The target is a DUF305 domain-containing protein from Mycobacteriaceae: MRVTAWFAAMATVAVVSACGESSPTPDTQSTKHNGADVTFAEKMIPHHQQALDMSAMVPSHTANRELIVMAKHIALDQQAQIDTLQGLLQQWGEPAAPDHMEHGGMSMDGMVDAATMDELPTLTGPEFDDLWLRSMITHHKGAIAMAGPETAQGENQTAVKMAKIIVE

The starting design is a minibinder of 63 residues: SLSPAVLAKVQQAALYAMFFRGAKGMSRAELRRKFDEAMADEPLSDEDRERAFRVFLSAAKGQ

Modelled complex:
Amino acid sequence: MRVTAWFAAMATVAVVSACGESSPTPDTQSTKHNGADVTFAEKMIPHHQQALDMSAMVPSHTANRELIVMAKHIALDQQAQIDTLQGLLQQWGEPAAPDHMEHGGMSMDGMVDAATMDELPTLTGPEFDDLWLRSMITHHKGAIAMAGPETAQGENQTAVKMAKIIVE
Amino acid sequence: SLSPAVLAKVQQAALYAMFFRGAKGMSRAELRRKFDEAMADEPLSDEDRERAFRVFLSAAKGQ
């Protein structure tokens, strides 16, 4: 058999995995999960939805360009995490997480209370920025606190990896 | 102790650090340089600057 060296095979084959982040390891554990994974997904989704609601206010209430850019990035990142968590709940046969908190859910760490959510859209400029920033920082710390148990007790690799990213 | 104006500026810098979560490989020294750059124009006592830096680090968590 003649060895035909077709150099048109390009280094594309081996280096595609090196051109950027290699394709993530296939998540063969998408159906593997426990109660901690379900609790994390169910609580984190409405928590992140509030961050989306807050971020949507920013362009119409401030001229602070750095804050406008950050709010867009926060919204993109948090929407992607919502989509992933909803997909996991679906794969596990769980109901989709609600967008709104029930009375029993009002104690999620760092959630912005109704009074603050009502006040934010009445503010503009530096006064809006101050309340928004203080509220969003507390909100994100709550996400970190909620992710802690998942990093320790979760069994689903995708959910645990997300929780580790949030905590870091 | 921190004035509202300083705290807002620290808070904005801290929230900006959240956008570098993908850069969580940054050392504490690298995060300190980012903080110092953001706060360069603030005349803070050494104590208040360290307090402000702790607020900044707390937002970045694990840095």

The site is mostly helical, with a hydrophobic patch formed by target residues M70, I74, W132, L133, M136 and I137. Charged target residues lie around it, including D129, D130, K141 and E168. The binder lays its first helix across the site, making contact through Q11, Q12, L15, Y16, M18 and F19, while K24 in the following loop reaches the target's E168.

All structures and binding outcomes here are computed predictions, not measurements.

Q: Does Q11Y, in the first helix, compromise binding relative to the starting design?

A: No, it is a large predicted improvement. The glutamine rests against target R134 and I137, and tyrosine keeps both while adding L133. Its broad ring probably covers this hydrophobic stretch better. Elsewhere, binder A8 meets target D129, K24 reaches V167, and the backbone of A59 hydrogen-bonds to K141. Q11Y is carried forward.

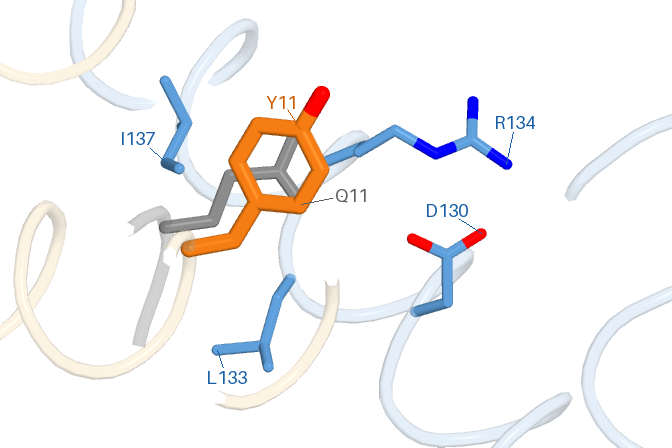
Q11Y beside target D130, L133, R134 and I137, with the old side chain gray, the new one orange and target residues blue. In every panel, a dashed line is a polar contact in that particular model; the discussion ignores those that don't recur across predictions.

Q: Is A8R, also in the first helix, expected to keep, gain or lose binding?

A: It is likely to keep it, about level with the best design so far. Alanine touches target D129, whereas arginine also reaches P126 and forms a salt bridge with D130. The charges suit each other, yet the added contacts bring no clear benefit, and the design is set aside.

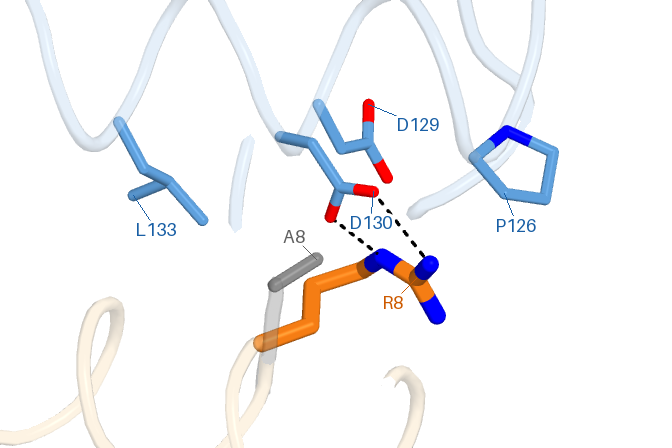
A8R with target P126, D129, D130 and L133.

Q: How does A8E alter the way the binder recognises the target?

A: Predicted recognition worsens sharply. Glutamate gains a hydrogen bond to target N64 but puts a negative charge close to D129, and binder L15 loses contact with L133. Repulsion probably outweighs the new bond.

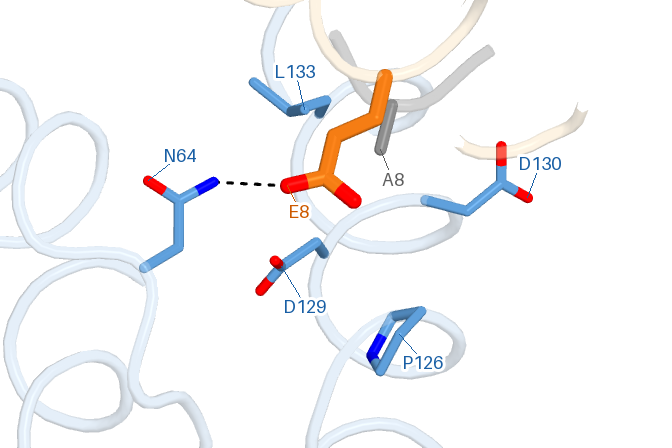
A8E with target N64, P126, D129, D130 and L133.

Q: Is binding preserved, improved or reduced following A8M?

A: It is predicted to be reduced. Like alanine, methionine touches target D129. Binder F19 gains M136, while L15 loses L133. A long, greasy side chain seems to offer little to this acidic edge of the site.

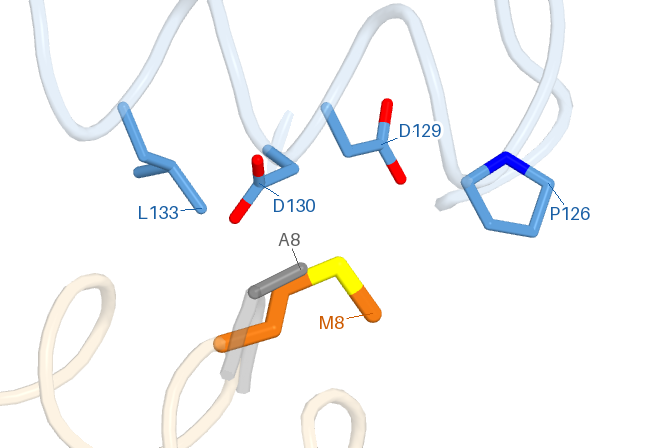
A8M with target P126, D129, D130 and L133.

Q: Would M18Y, further along the first helix, be worth keeping for binding?

A: No, predicted binding declines steeply. Methionine lies against target I137, H140 and K141. Tyrosine keeps H140 but trades the other two for I144, and the backbone of binder S58 loses its hydrogen bond to K141. A rigid ring may be unable to settle where the flexible chain does.

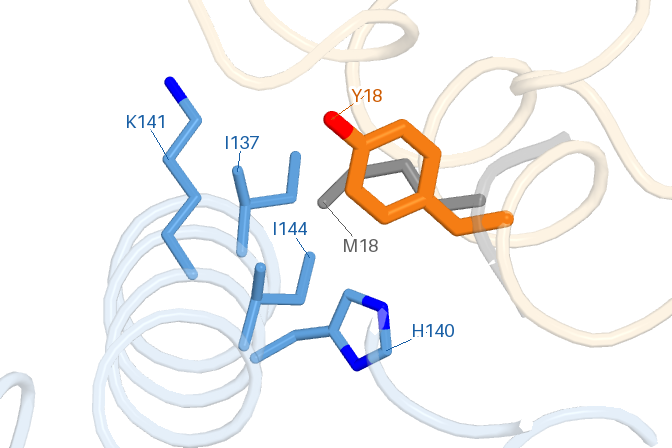
M18Y with target I137, H140, K141 and I144.

Q: Do the loop substitutions K24Q and G25R compromise binding relative to the best design so far?

A: No, together they improve predicted binding. Glutamine keeps the lysine's contacts with target V167 and E168, adds I144, and forms a backbone-to-backbone hydrogen bond with E168. Where glycine has no lasting contact, arginine makes a salt bridge to E168. Binder A8, meanwhile, loosens from D129. Neither substitution can take the credit alone, and both are carried forward.

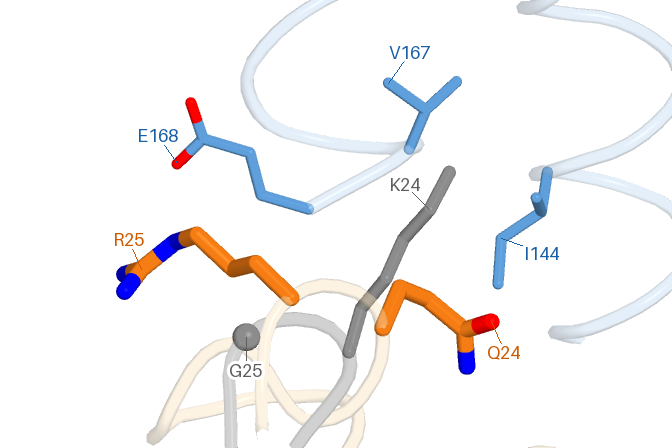
K24Q and G25R with target I144, V167 and E168.

Q: Should we expect Y16E, in the first helix, to keep, gain or lose binding?

A: It is likely to lose binding. Tyrosine leans on target M70, which glutamate only grazes. Binder Q12 picks up a contact with M70, but that apparently cannot make up for replacing a ring with a charge beside a hydrophobic residue.

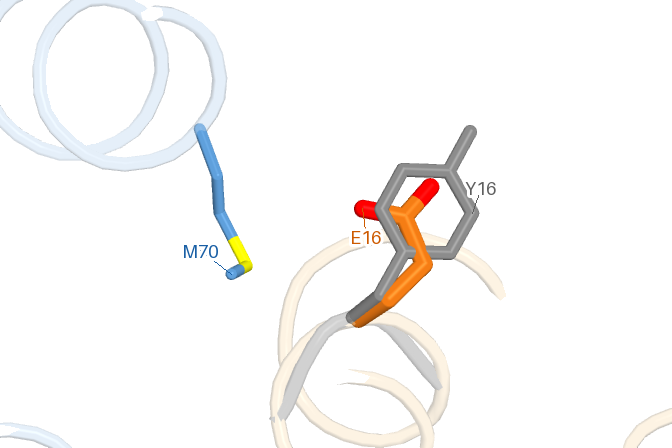
Y16E with target M70.

Q: How does A8R alter recognition now that the binder carries Q24 and R25?

A: Predicted recognition improves. In this background, alanine only brushes target D129, D130 and L133. Arginine lies against P126 and D129, forms a salt bridge with D130 and hydrogen-bonds to the backbone of P126, although binder L15 loses L133.

The earlier A8R design lacks that hydrogen bond and replaces an alanine that is better engaged, which may explain the different outcomes. This time A8R is carried forward.

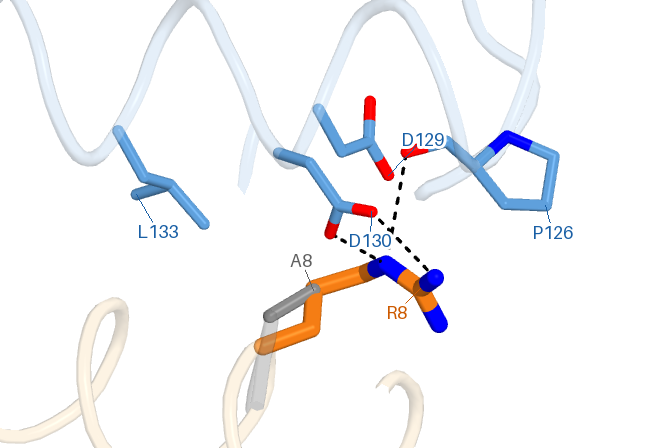
A8R with target P126, D129, D130 and L133.

Q: Does M18D leave binding preserved, improved or reduced?

A: Greatly reduced, by the prediction. Of the methionine's target partners, I137, H140 and K141, the short aspartate keeps only H140. Binder F19 also shifts from M136 to Q78. Tyrosine loses the same two partners, suggesting that this position needs both reach and flexibility.

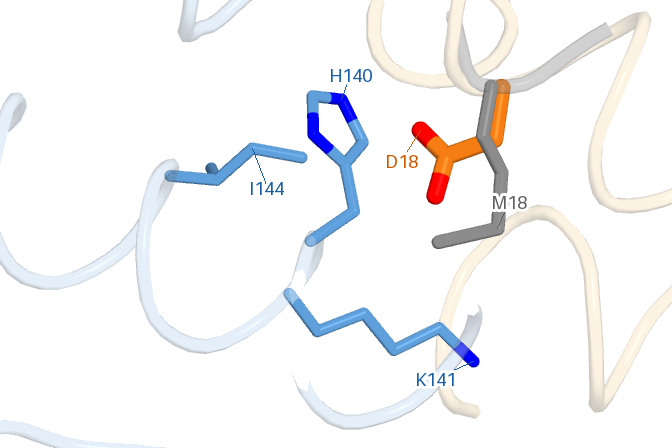
M18D, with the old binder laid onto the new pose, beside target H140, K141 and I144.

Q: Would P4Y in the first helix, together with A59V in the third, be worth keeping?

A: No, predicted binding declines. Proline skims target D130, while tyrosine finds no stable partner. Valine retains the alanine's contact with target I137 and its backbone hydrogen bond to K141, but binder M18 loses I137 and F20 loses M70. The pair may disturb packing across the interface, though their effects cannot be separated.

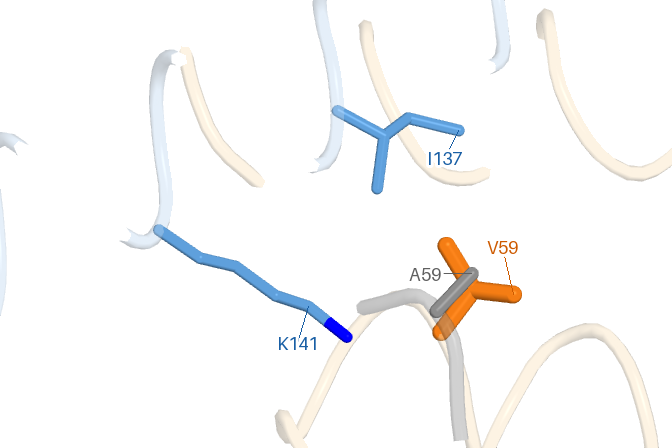
A59V with target I137 and K141.

Q: Do P4L and Y11V, both in the first helix, compromise binding?

A: Yes, the predicted loss is large. Leucine at position 4 makes no lasting contact. Valine keeps target L133 but gives up the tyrosine's contacts with R134 and I137, and binder R8 loses its hydrogen bond to P126. Removing the ring is a plausible cause, although P4L may contribute.

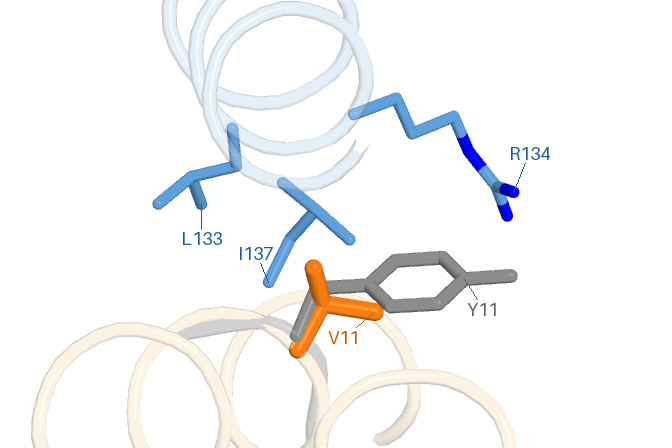
Y11V with target L133, R134 and I137.

Q: Is the loop substitution Q24S expected to keep, gain or lose binding?

A: It is expected to lose binding. Glutamine spans target I144, V167 and E168, and serine exchanges that packing for a hydrogen bond to the backbone of V167. The longer side chain's coverage appears to be worth more than the bond.

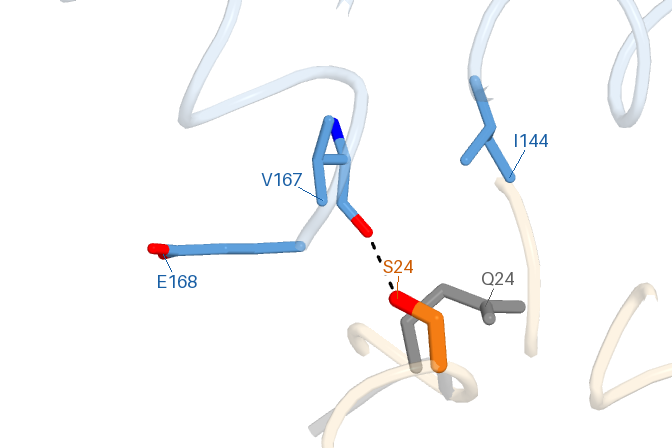
Q24S with target I144, V167 and E168.

Q: How does S58Q, in the third helix, change recognition of the target?

A: Predicted recognition is essentially unchanged. Both residues hydrogen-bond to target K141 through their backbone, which may be why the swap matters little. Binder A23 and Q24 gain backbone hydrogen bonds with E168, while A59 loses I137. The best design so far keeps S58.

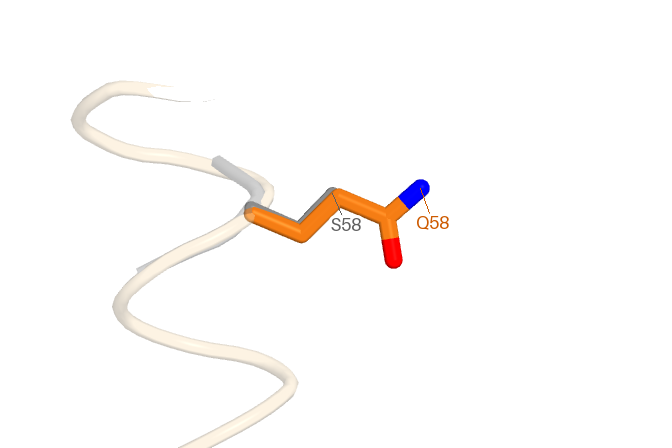
S58Q, with no target residue close enough to be drawn.

Q: Is binding preserved, improved or reduced after the neighbouring substitution A59F?

A: Predicted binding is reduced. Phenylalanine keeps the alanine's contacts with target I137 and K141, but binder Y11 loses I137. R8 still lies against D130, yet loses both its salt bridge there and its hydrogen bond to P126. The extra bulk may nudge the first helix out of place.

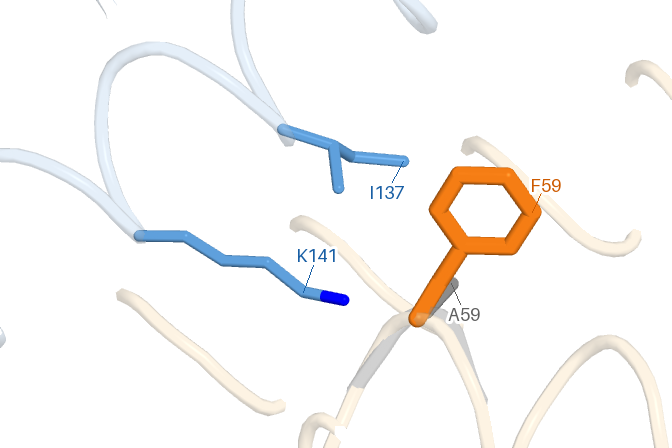
A59F with target I137 and K141.

Q: If L15F were adopted in the first helix, would it be worth keeping?

A: Not especially, as predicted binding barely changes. Leucine sits among target M70, W132, M136 and I137, and phenylalanine adds I74 and L133. Elsewhere, binder Q12 gains M70, F19 moves from M136 to Q78, and R25 no longer rests on E168. The hydrophobic patch seems to accept either side chain, with gains and losses cancelling. L15 stays.

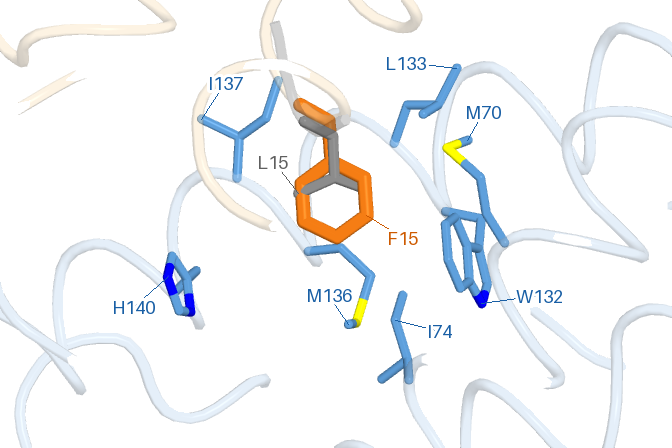
L15F with target M70, I74, W132, L133, M136, I137 and H140.

Q: Does Y11F compromise binding relative to the best design so far?

A: Yes, it is predicted to. Phenylalanine touches the same target residues as tyrosine: L133, R134 and I137. The missing hydroxyl appears to matter, but the contacts do not show why.

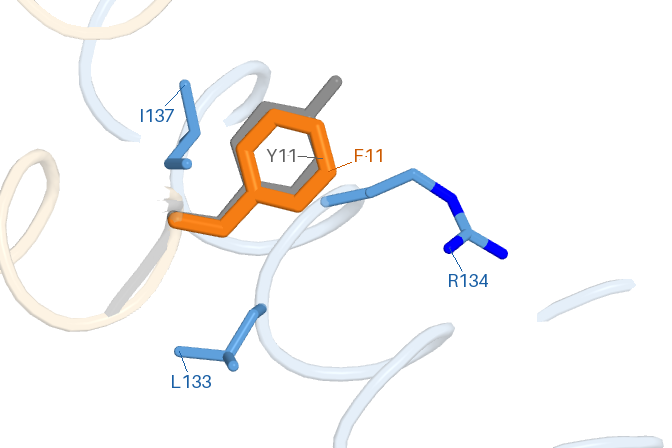
Y11F with target L133, R134 and I137.

Q: Should a design with both Y16F and A59D keep, gain or lose binding?

A: It is likely to lose binding. Phenylalanine maintains the contact with target M70. Aspartate still touches I137 but replaces the backbone hydrogen bond to K141 with a salt bridge, and binder R8 adds packing against D130. A charge beside hydrophobic I137 could be costly, but the contacts give no clear explanation, and neither substitution is tested alone.

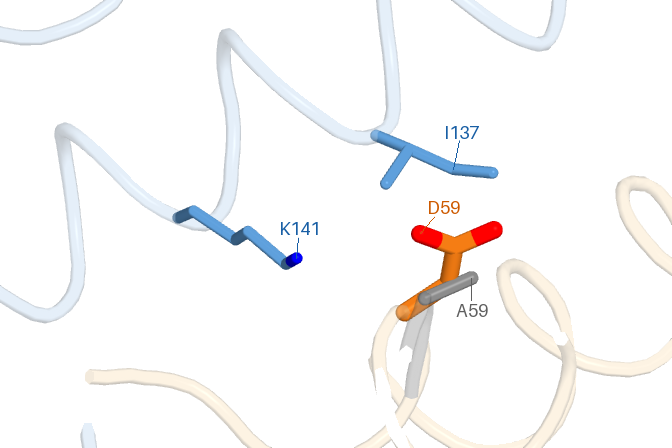
A59D with target I137 and K141.

Q: How does A23N, in the loop, alter the way the binder recognises the target?

A: Predicted recognition becomes far worse. Alanine hardly meets target E168, whereas asparagine settles against I165. Binder Q24 loses I144 and V167, and F19 loses M136, although L15 gains I74. The larger residue may shift the loop away from its existing partners.

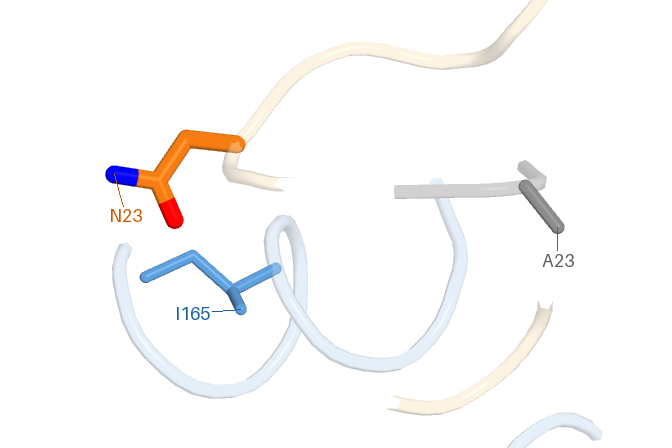
A23N, with the old binder laid onto the new pose, beside target I165.

The best design overall carries A8R, Q11Y, K24Q and G25R: SLSPAVLRKVYQAALYAMFFRGAQRMSRAELRRKFDEAMADEPLSDEDRERAFRVFLSAAKGQ

It is predicted to bind far better than the starting design, and its interface is modelled with confidence.

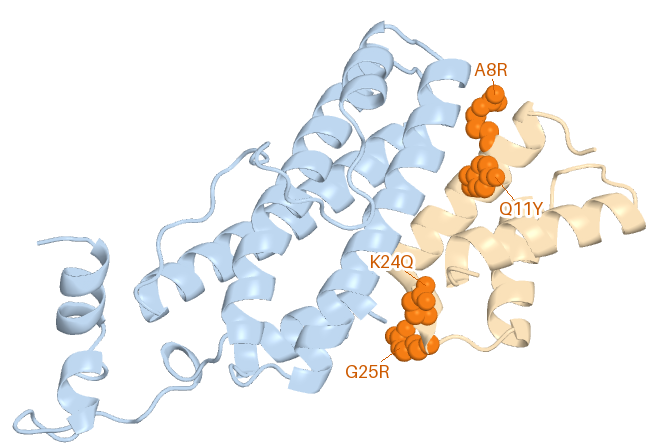
The whole final complex, with the target pale blue, the binder pale orange and the side chains that differ from the start as orange spheres.

For this target, the predictions favor a first helix that covers the hydrophobic patch with nonpolar and aromatic side chains. That means tyrosine at binder position 11, leucine or phenylalanine at 15, tyrosine at 16 and flexible methionine at 18, with F19 and F20 extending the surface over target I74.

Around the patch, they favor long polar side chains. Binder R8 meets target P126, D129 and D130, and Q12 hydrogen-bonds to N64 and E66. In the loop, Q24 spans target I144, V167 and E168, with R25 also beside E168. The benefit of R8 appears only with that loop pair present. The third helix holds target K141 through the backbone of positions 58 and 59, where 58 accepts serine or glutamine and 59 fares best as a small alanine.

The predictions argue against acidic residues at binder positions 8, 16 and 18, methionine at 8, a ring at 18 or 59, asparagine at 23, and trimming the side chain at 11 or 24. They reward a new contact mainly when the surrounding packing survives it.